# Variants of a nanobody designed against an actinomycete protein

The target is a mycothiol-dependent maleylpyruvate isomerase metal-binding domain-containing protein from Actinomycetes.

Target sequence: MEHEFDVLTGIERSVQMVGRLVAGIREEEWPAASPCEEWSVRDVLNHVVGGMRIFVAELTGRAPEAEHEADWLGLDPQGAFTEAAELDLAAWRGSDAMAGMVTISLGTLPASFAAVIHLLELVGHGVDLAVATEQIDLLDERLCEDVLELLAGMGGLDAYRVPGVFGSEVQVDSDALAHARLAGYLGRHAVPAPASVASWEVVAT

Starting nanobody, numbered sequentially along the chain: QLQLVESGGGLVQAGGSMRLSCAASRNISNWIVGWHRQAPGKQRELVAKIGESYTEYADSVKGRFTISRDNTKNTVYLQMNSLKVEDTAVYYCAARALILGGLYWGQGTQVTVSS

This is the structural model for those sequences.
Amino acid sequence: MEHEFDVLTGIERSVQMVGRLVAGIREEEWPAASPCEEWSVRDVLNHVVGGMRIFVAELTGRAPEAEHEADWLGLDPQGAFTEAAELDLAAWRGSDAMAGMVTISLGTLPASFAAVIHLLELVGHGVDLAVATEQIDLLDERLCEDVLELLAGMGGLDAYRVPGVFGSEVQVDSDALAHARLAGYLGRHAVPAPASVASWEVVAT
Amino acid sequence: QLQLVESGGGLVQAGGSMRLSCAASRNISNWIVGWHRQAPGKQRELVAKIGESYTEYADSVKGRFTISRDNTKNTVYLQMNSLKVEDTAVYYCAARALILGGLYWGQGTQVTVSS
């Protein structure tokens, strides 16, 4: 019998995982470097919250309040995440949420496909946050594995023919933890980006 | 893989103008693209960036530099006017992927402003 991964359940688990990480971010860590080059912890979370708020608007038939790259966090990043996460989950749980179309930076897409993109953003940036704030132990490794299996079952990222959407896969040991294998698959190492501006490098161990 | 190639740099006198180009090997129409610079002995700094419907500038260049894009050519431009000696640097183009925020860099182009 085939095991079917439910994307909505994945989004719920990823929001819970990111919520635990956000609750543990210390005041001095907001400017810290993340695995996303030139994005600090604050920048990564702002991108996550902006995505949540845009999906809420799209799924509820409203215009987004601002562009994705606006400052969504303001003076209370943790409160901003909590509010956005509650609205995001409520919107995705709405009846027929998966049946329509949404418009995001990639264009107008079926909501069912956009849900996969949202899941990738939440889990991938969850890894970024956990690495940057030394909270690896709060990552849901089973969820990271489930996302890797989802991607493999879809034929990988190149099957969706969105040129230049993801970085080149980075080599990672096959017996590494799922979060590190996922980061490599998405084109980065599960470590803060180096100060060098030349290129992404394989992280020396 | 995405490649970015900067061009248009060179030597210019203070008060002059210069336009840099960043040509992408693939469609980057909705990507965030930025120009950075690194002067000798200094850290690299963001100079200007352009998103789908906004632009942003460092204070040191606001009013003198203009970022623009031509999506039909996959090219982003930096128009630099009223150049100063302190604008001397290697200028880098960078493009941020739409999903998960991967950052791609060009190899840079030298701008030298003589007094």

All structures and effects on binding described here are computational predictions, not measurements.

Step 1. After Arg96Gln, the binder is predicted to bind far more loosely than the starting design, which remains the incumbent. Arg96, in CDR3, hydrogen-bonds to the backbone of target Glu37 and rests against target Trp39. With glutamine, no reliable complex is obtained. A shorter, neutral side chain presumably suits this acidic loop poorly.

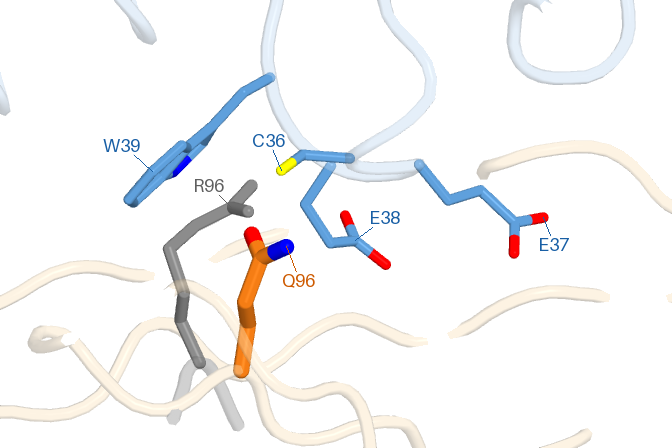
Arg96Gln beside target Glu37, Glu38 and Trp39, with the old side chain gray, the new one orange and target residues blue. Only one of the repeated predictions is pictured each time, with dashes for its possible hydrogen bonds; the text goes by what most predictions agree on, which may be fewer bonds.

Step 2. Ser53Thr is a probable wash for predicted binding and is not retained. Both side chains at this CDR2 position hydrogen-bond to target Glu67. Threonine also packs against it, and binder Arg96 reaches target Trp200, without evident benefit.

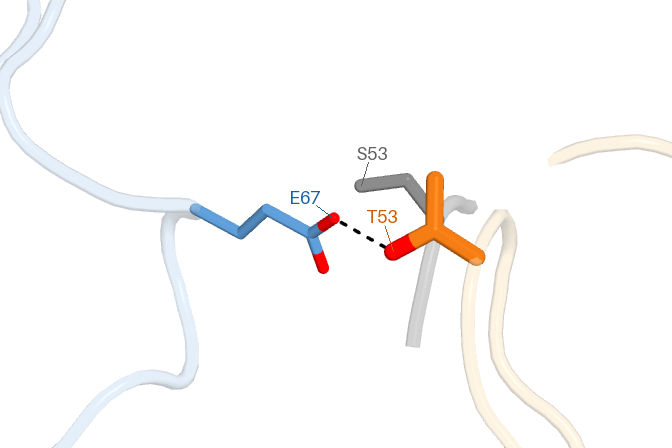
Ser53Thr beside target Glu67.

Step 3. Compared with the incumbent, the binder carrying Leu100Tyr shows a large loss of predicted affinity and is discarded. In CDR3, Leu100 nestles among target Glu121, Gly124, His125, Phe166 and Leu186, while its backbone hydrogen-bonds to target Glu121 and Arg188. The variant cannot be placed with confidence, suggesting that tyrosine is too bulky or polar for this pocket.

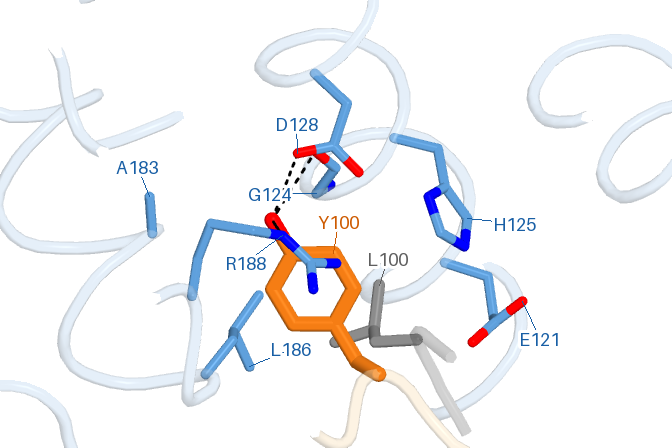
Leu100Tyr among target Glu121, Gly124, His125, Leu186 and Arg188.

Step 4. Owing to Ile99Tyr + Leu100His, the complex is expected to weaken greatly, and the incumbent stands. Binder Ile99 fills a mostly hydrophobic site formed by target Leu106, Ile117, Glu121, Val165 and Phe166. With polar rings replacing both aliphatic CDR3 residues, no dependable binding mode emerges. Either mutation could be responsible.

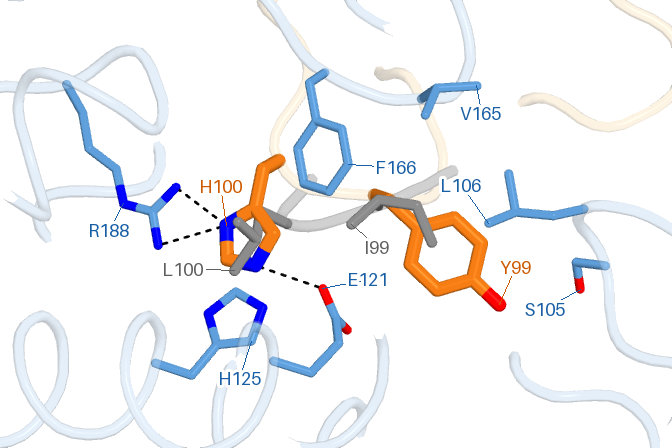
Ile99Tyr + Leu100His with target Leu106, Glu121, His125 and Phe166.

Step 5. Leu100Gln + Leu103Tyr renders the binder much less potent in predicted binding and is rejected. Leu103, also in CDR3, lies against target Glu37 and Glu38 in the incumbent; the variant has no settled placement. Burying an amide in place of binder Leu100 is plausibly costly, though that mutation is not tested alone.

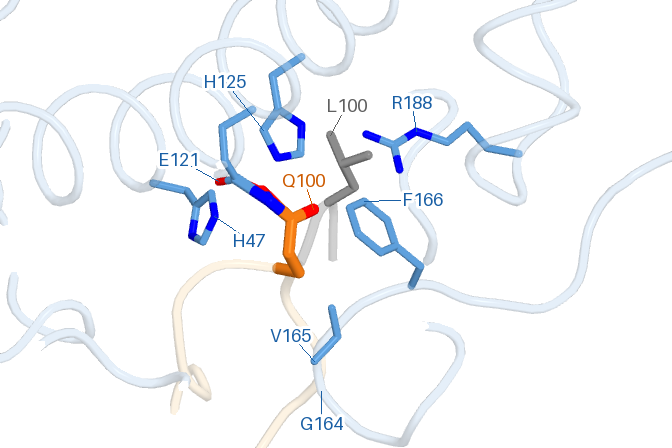
Leu100Gln with target Glu121, His125, Phe166 and Arg188.

Step 6. After Ile99Val, the binder is predicted to bind as before, so isoleucine stays. Valine touches the same target residues and makes a main-chain hydrogen bond with target Val165, while binder Arg44 gains a salt bridge to target Glu37. The site apparently accepts a slightly smaller branched hydrophobe.

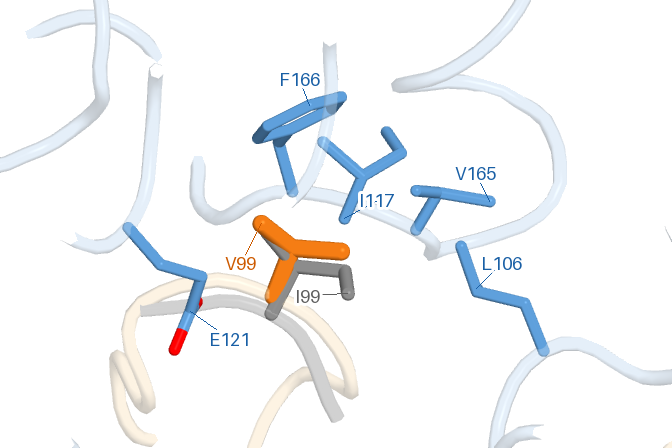
Ile99Val among target Leu106, Ile117, Glu121, Val165 and Phe166.

Step 7. Trp31Asn is a probable improvement in computed binding, and this variant becomes the incumbent. The CDR1 tryptophan leans on target Gly164, which asparagine only grazes. The binder shifts: its Leu2 meets target Gly164, its Arg26 meets target Val162, and its Arg96 forms a salt bridge with target Glu38, while its Leu98 leaves target Ser105. Removing the bulky ring may let the binder settle more comfortably against the target loop around Gly164.

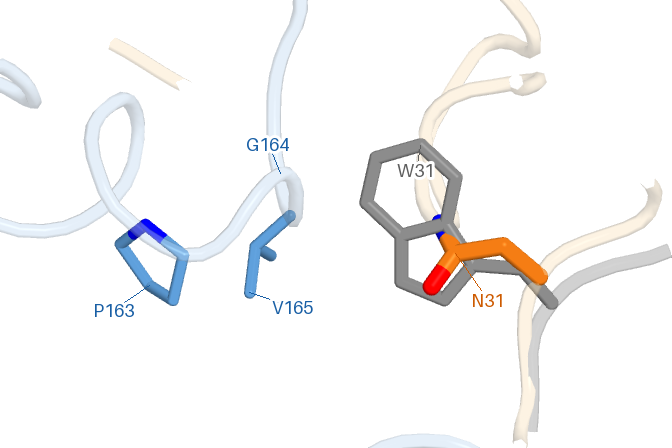
Trp31Asn beside target Pro163, Gly164 and Val165.

Step 8. Relative to the incumbent, the binder carrying Arg96Met + Ala97Tyr shows a steep fall in predicted affinity and is dropped. No credible complex forms. Methionine lacks the charge and hydrogen-bond donors that arginine offers target Glu37 and Glu38, and tyrosine may crowd target Phe166, where the small CDR3 alanine sits. These effects cannot be separated.

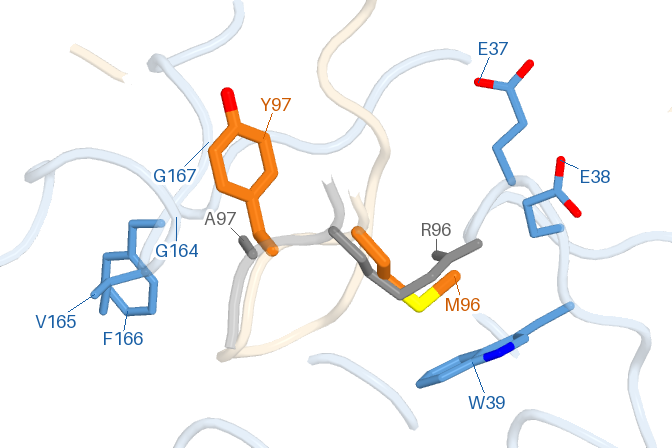
Arg96Met + Ala97Tyr with target Glu37, Glu38, Trp39 and Phe166.

Step 9. With Asn27Tyr, the modelled complex stays as stable as before, and the mutation is not kept. Either residue at this CDR1 position merely brushes target Pro163, consistent with a peripheral role. A salt bridge appears between binder Arg44 and target Glu37, again without advantage.

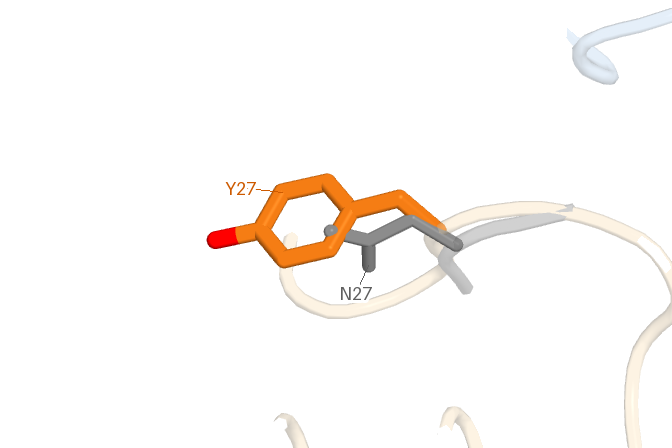
Asn27Tyr, with no target residue near enough to be drawn.

Step 10. Arg26Ser + Ile99Arg makes the binder less potent in predicted binding and is set aside. In CDR1, serine gives up most of the packing against target Val162 and Pro163. Binder Arg99 forms a salt bridge with target Glu121 and reaches target His68, but neighbouring Leu100 loses target Gly124 and His125 while gaining Phe166. Binder Arg96 also loses its salt bridge. The new charge pair may not repay the disturbed packing, although either mutation could account for the decline.

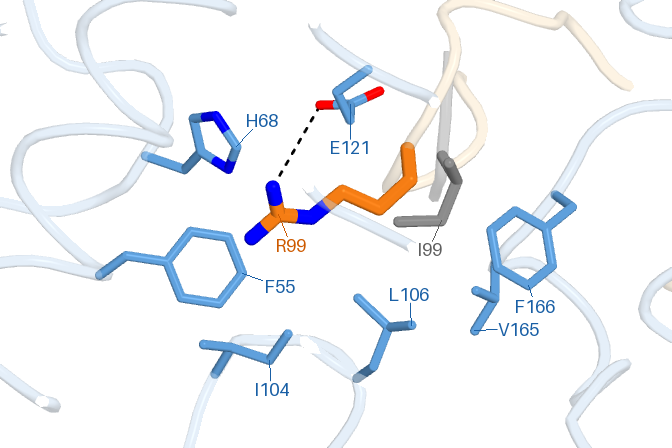
Ile99Arg with target His68, Leu106, Glu121 and Phe166.

Step 11. After Arg96Glu + Leu103Thr, the binder is expected to bind far more loosely, and the incumbent is unchanged. Both original residues engage target Glu37 and Glu38, whereas the variant finds no convincing position. Glutamate probably repels this acidic loop, and threonine offers it less packing surface.

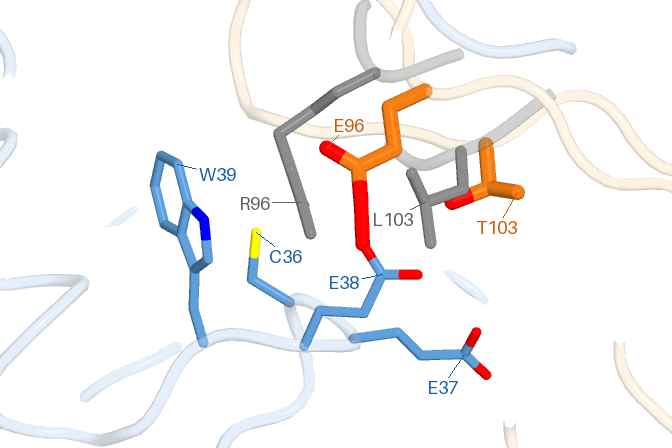
Arg96Glu + Leu103Thr beside target Glu37, Glu38 and Trp39.

Step 12. Arg96Glu + Ala97Gly is a severe impairment to predicted binding and is not carried forward. The binding geometry is again uncertain. Alongside the charge reversal, glycine removes the methyl group that meets target Phe166 and may loosen CDR3.

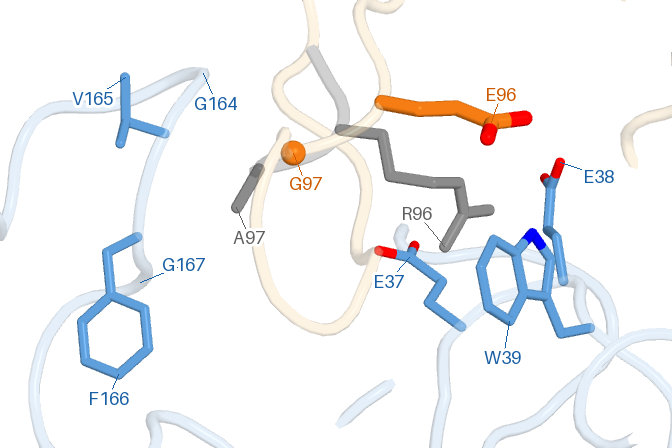
Arg96Glu + Ala97Gly with target Glu37, Glu38, Trp39 and Phe166.

Step 13. Against the incumbent, the binder carrying Arg96Glu alone shows a large loss of computed affinity and is rejected. The hydrogen bond to target Glu37 and the salt bridge to Glu38 vanish, leaving glancing contact with target Trp39 and Gly164. Binder Arg26 also leaves target Val162. This mutation thus suffices for a loss like those in steps 11 and 12.

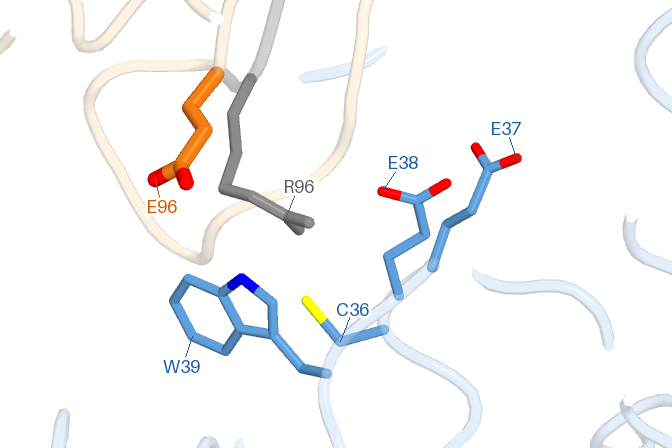
Arg96Glu beside target Cys36, Glu37, Glu38 and Trp39.

Step 14. With Tyr104Gln, the complex is predicted to hold as before, and tyrosine is kept. This CDR3 tyrosine hydrogen-bonds to the backbone of target Arg161 and Phe166 and covers target Gly164, Phe166 and Gly167. Glutamine instead bonds to the backbone of target Gly164, which may compensate. Elsewhere, binder Leu2 gains target Pro163 and binder Leu100 loses target Leu120.

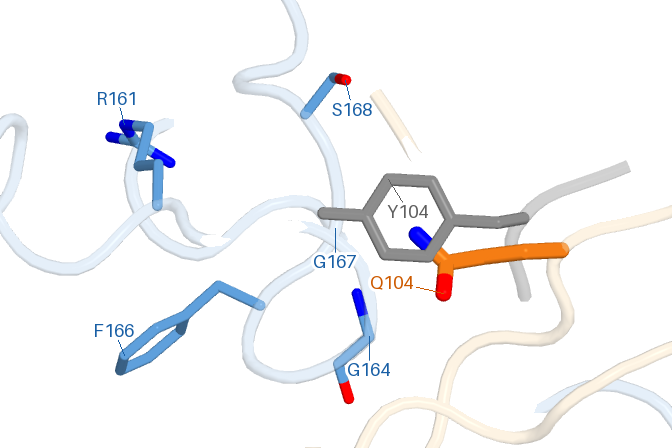
Tyr104Gln with target Arg161, Gly164, Phe166 and Gly167.

Step 15. Arg96Val renders the binder far less potent in modelled binding and is discarded. No trustworthy arrangement is found, and valine cannot reproduce arginine's polar contacts with target Glu37 and Glu38. Since neutral polar, acidic and hydrophobic replacements all fare badly, the site appears to need arginine's combination of reach, charge and hydrogen bonding.

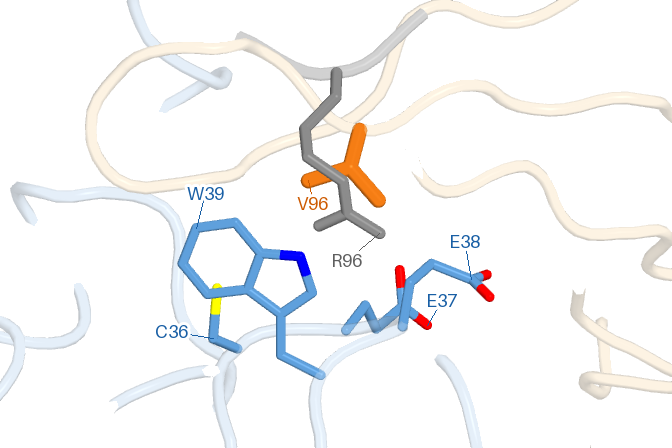
Arg96Val beside target Glu37, Glu38 and Trp39.

Step 16. After Glu56Tyr + Gly102His, the binder is predicted to bind tighter and becomes the incumbent. In CDR3, Gly102 scarcely reaches target Arg188, whereas histidine rests on target Gly167. Position 56, in CDR2, makes no persistent contact either way, though removing a negative charge may help against an acidic target. Binder Leu2 and Leu98 gain target Pro163 and Ser105, respectively. Meanwhile, binder Arg96 loses its salt bridge, Leu100 its contact with target Leu120, and Tyr104 its bond to target Arg161. These mixed changes do not clearly explain the gain, and neither mutation can be credited alone.

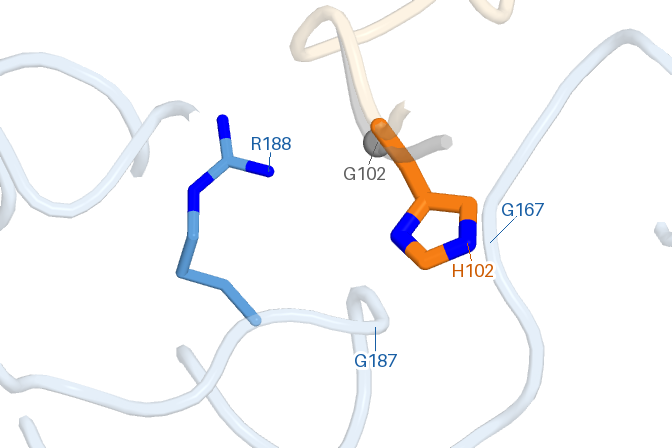
Gly102His with target Gly167, Gly187 and Arg188.

Step 17. Ile32Pro + Tyr54Val is a probable improvement in predicted binding and is adopted. In CDR1, proline preserves isoleucine's contact with target Glu69. In CDR2, Tyr54 lies against target Glu69, whereas valine lies against target Glu67 and hydrogen-bonds to it through the binder backbone. Binder Glu52 and Ser53 gain backbone hydrogen bonds to the same glutamate, with Glu52 also packing against it. Together, the mutations may let CDR2 cradle this acidic residue.

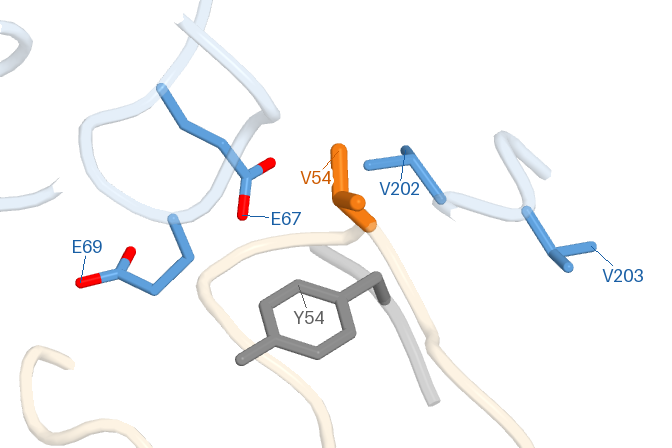
Tyr54Val with target Glu67 and Glu69.

The best design overall carries Trp31Asn + Ile32Pro + Tyr54Val + Glu56Tyr + Gly102His. It is predicted to bind far better than the start, with a confidently modelled interface in which binder Asn31 and Tyr56 hydrogen-bond to the backbone of target Gly164 and Glu69, respectively.

Final sequence: QLQLVESGGGLVQAGGSMRLSCAASRNISNNPVGWHRQAPGKQRELVAKIGESVTYYADSVKGRFTISRDNTKNTVYLQMNSLKVEDTAVYYCAARALILGHLYWGQGTQVTVSS

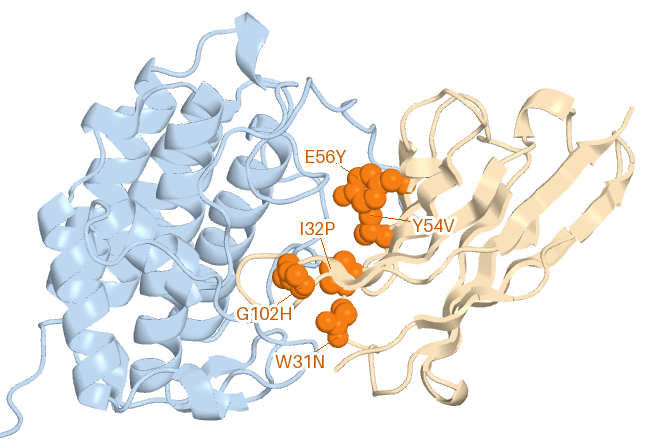
The final complex, with the target pale blue, the binder pale orange and side chains that differ from the start as orange spheres.

The predictions favor a binder anchored by CDR3. Position 96 calls for arginine facing the target loop from Glu37 to Trp39, although its salt bridge appears dispensable. Position 99 suits a branched aliphatic residue, isoleucine or valine, and position 100 suits leucine against the target helix bearing Glu121 and His125. Binder Leu103 and Trp105 cover target Glu37 and Glu38, though their individual contributions are untested.

Around this core, the predictions prefer asparagine to tryptophan at binder position 31, and favor Tyr56 with His102 and Pro32 with Val54, each supported only as a pair. Positions 27, 53 and 104 tolerate the alternatives tried. The changes to avoid are replacing Arg96 and introducing aromatic, polar or charged side chains at positions 99 and 100, with the evidence against these at position 99 coming only from combined mutations.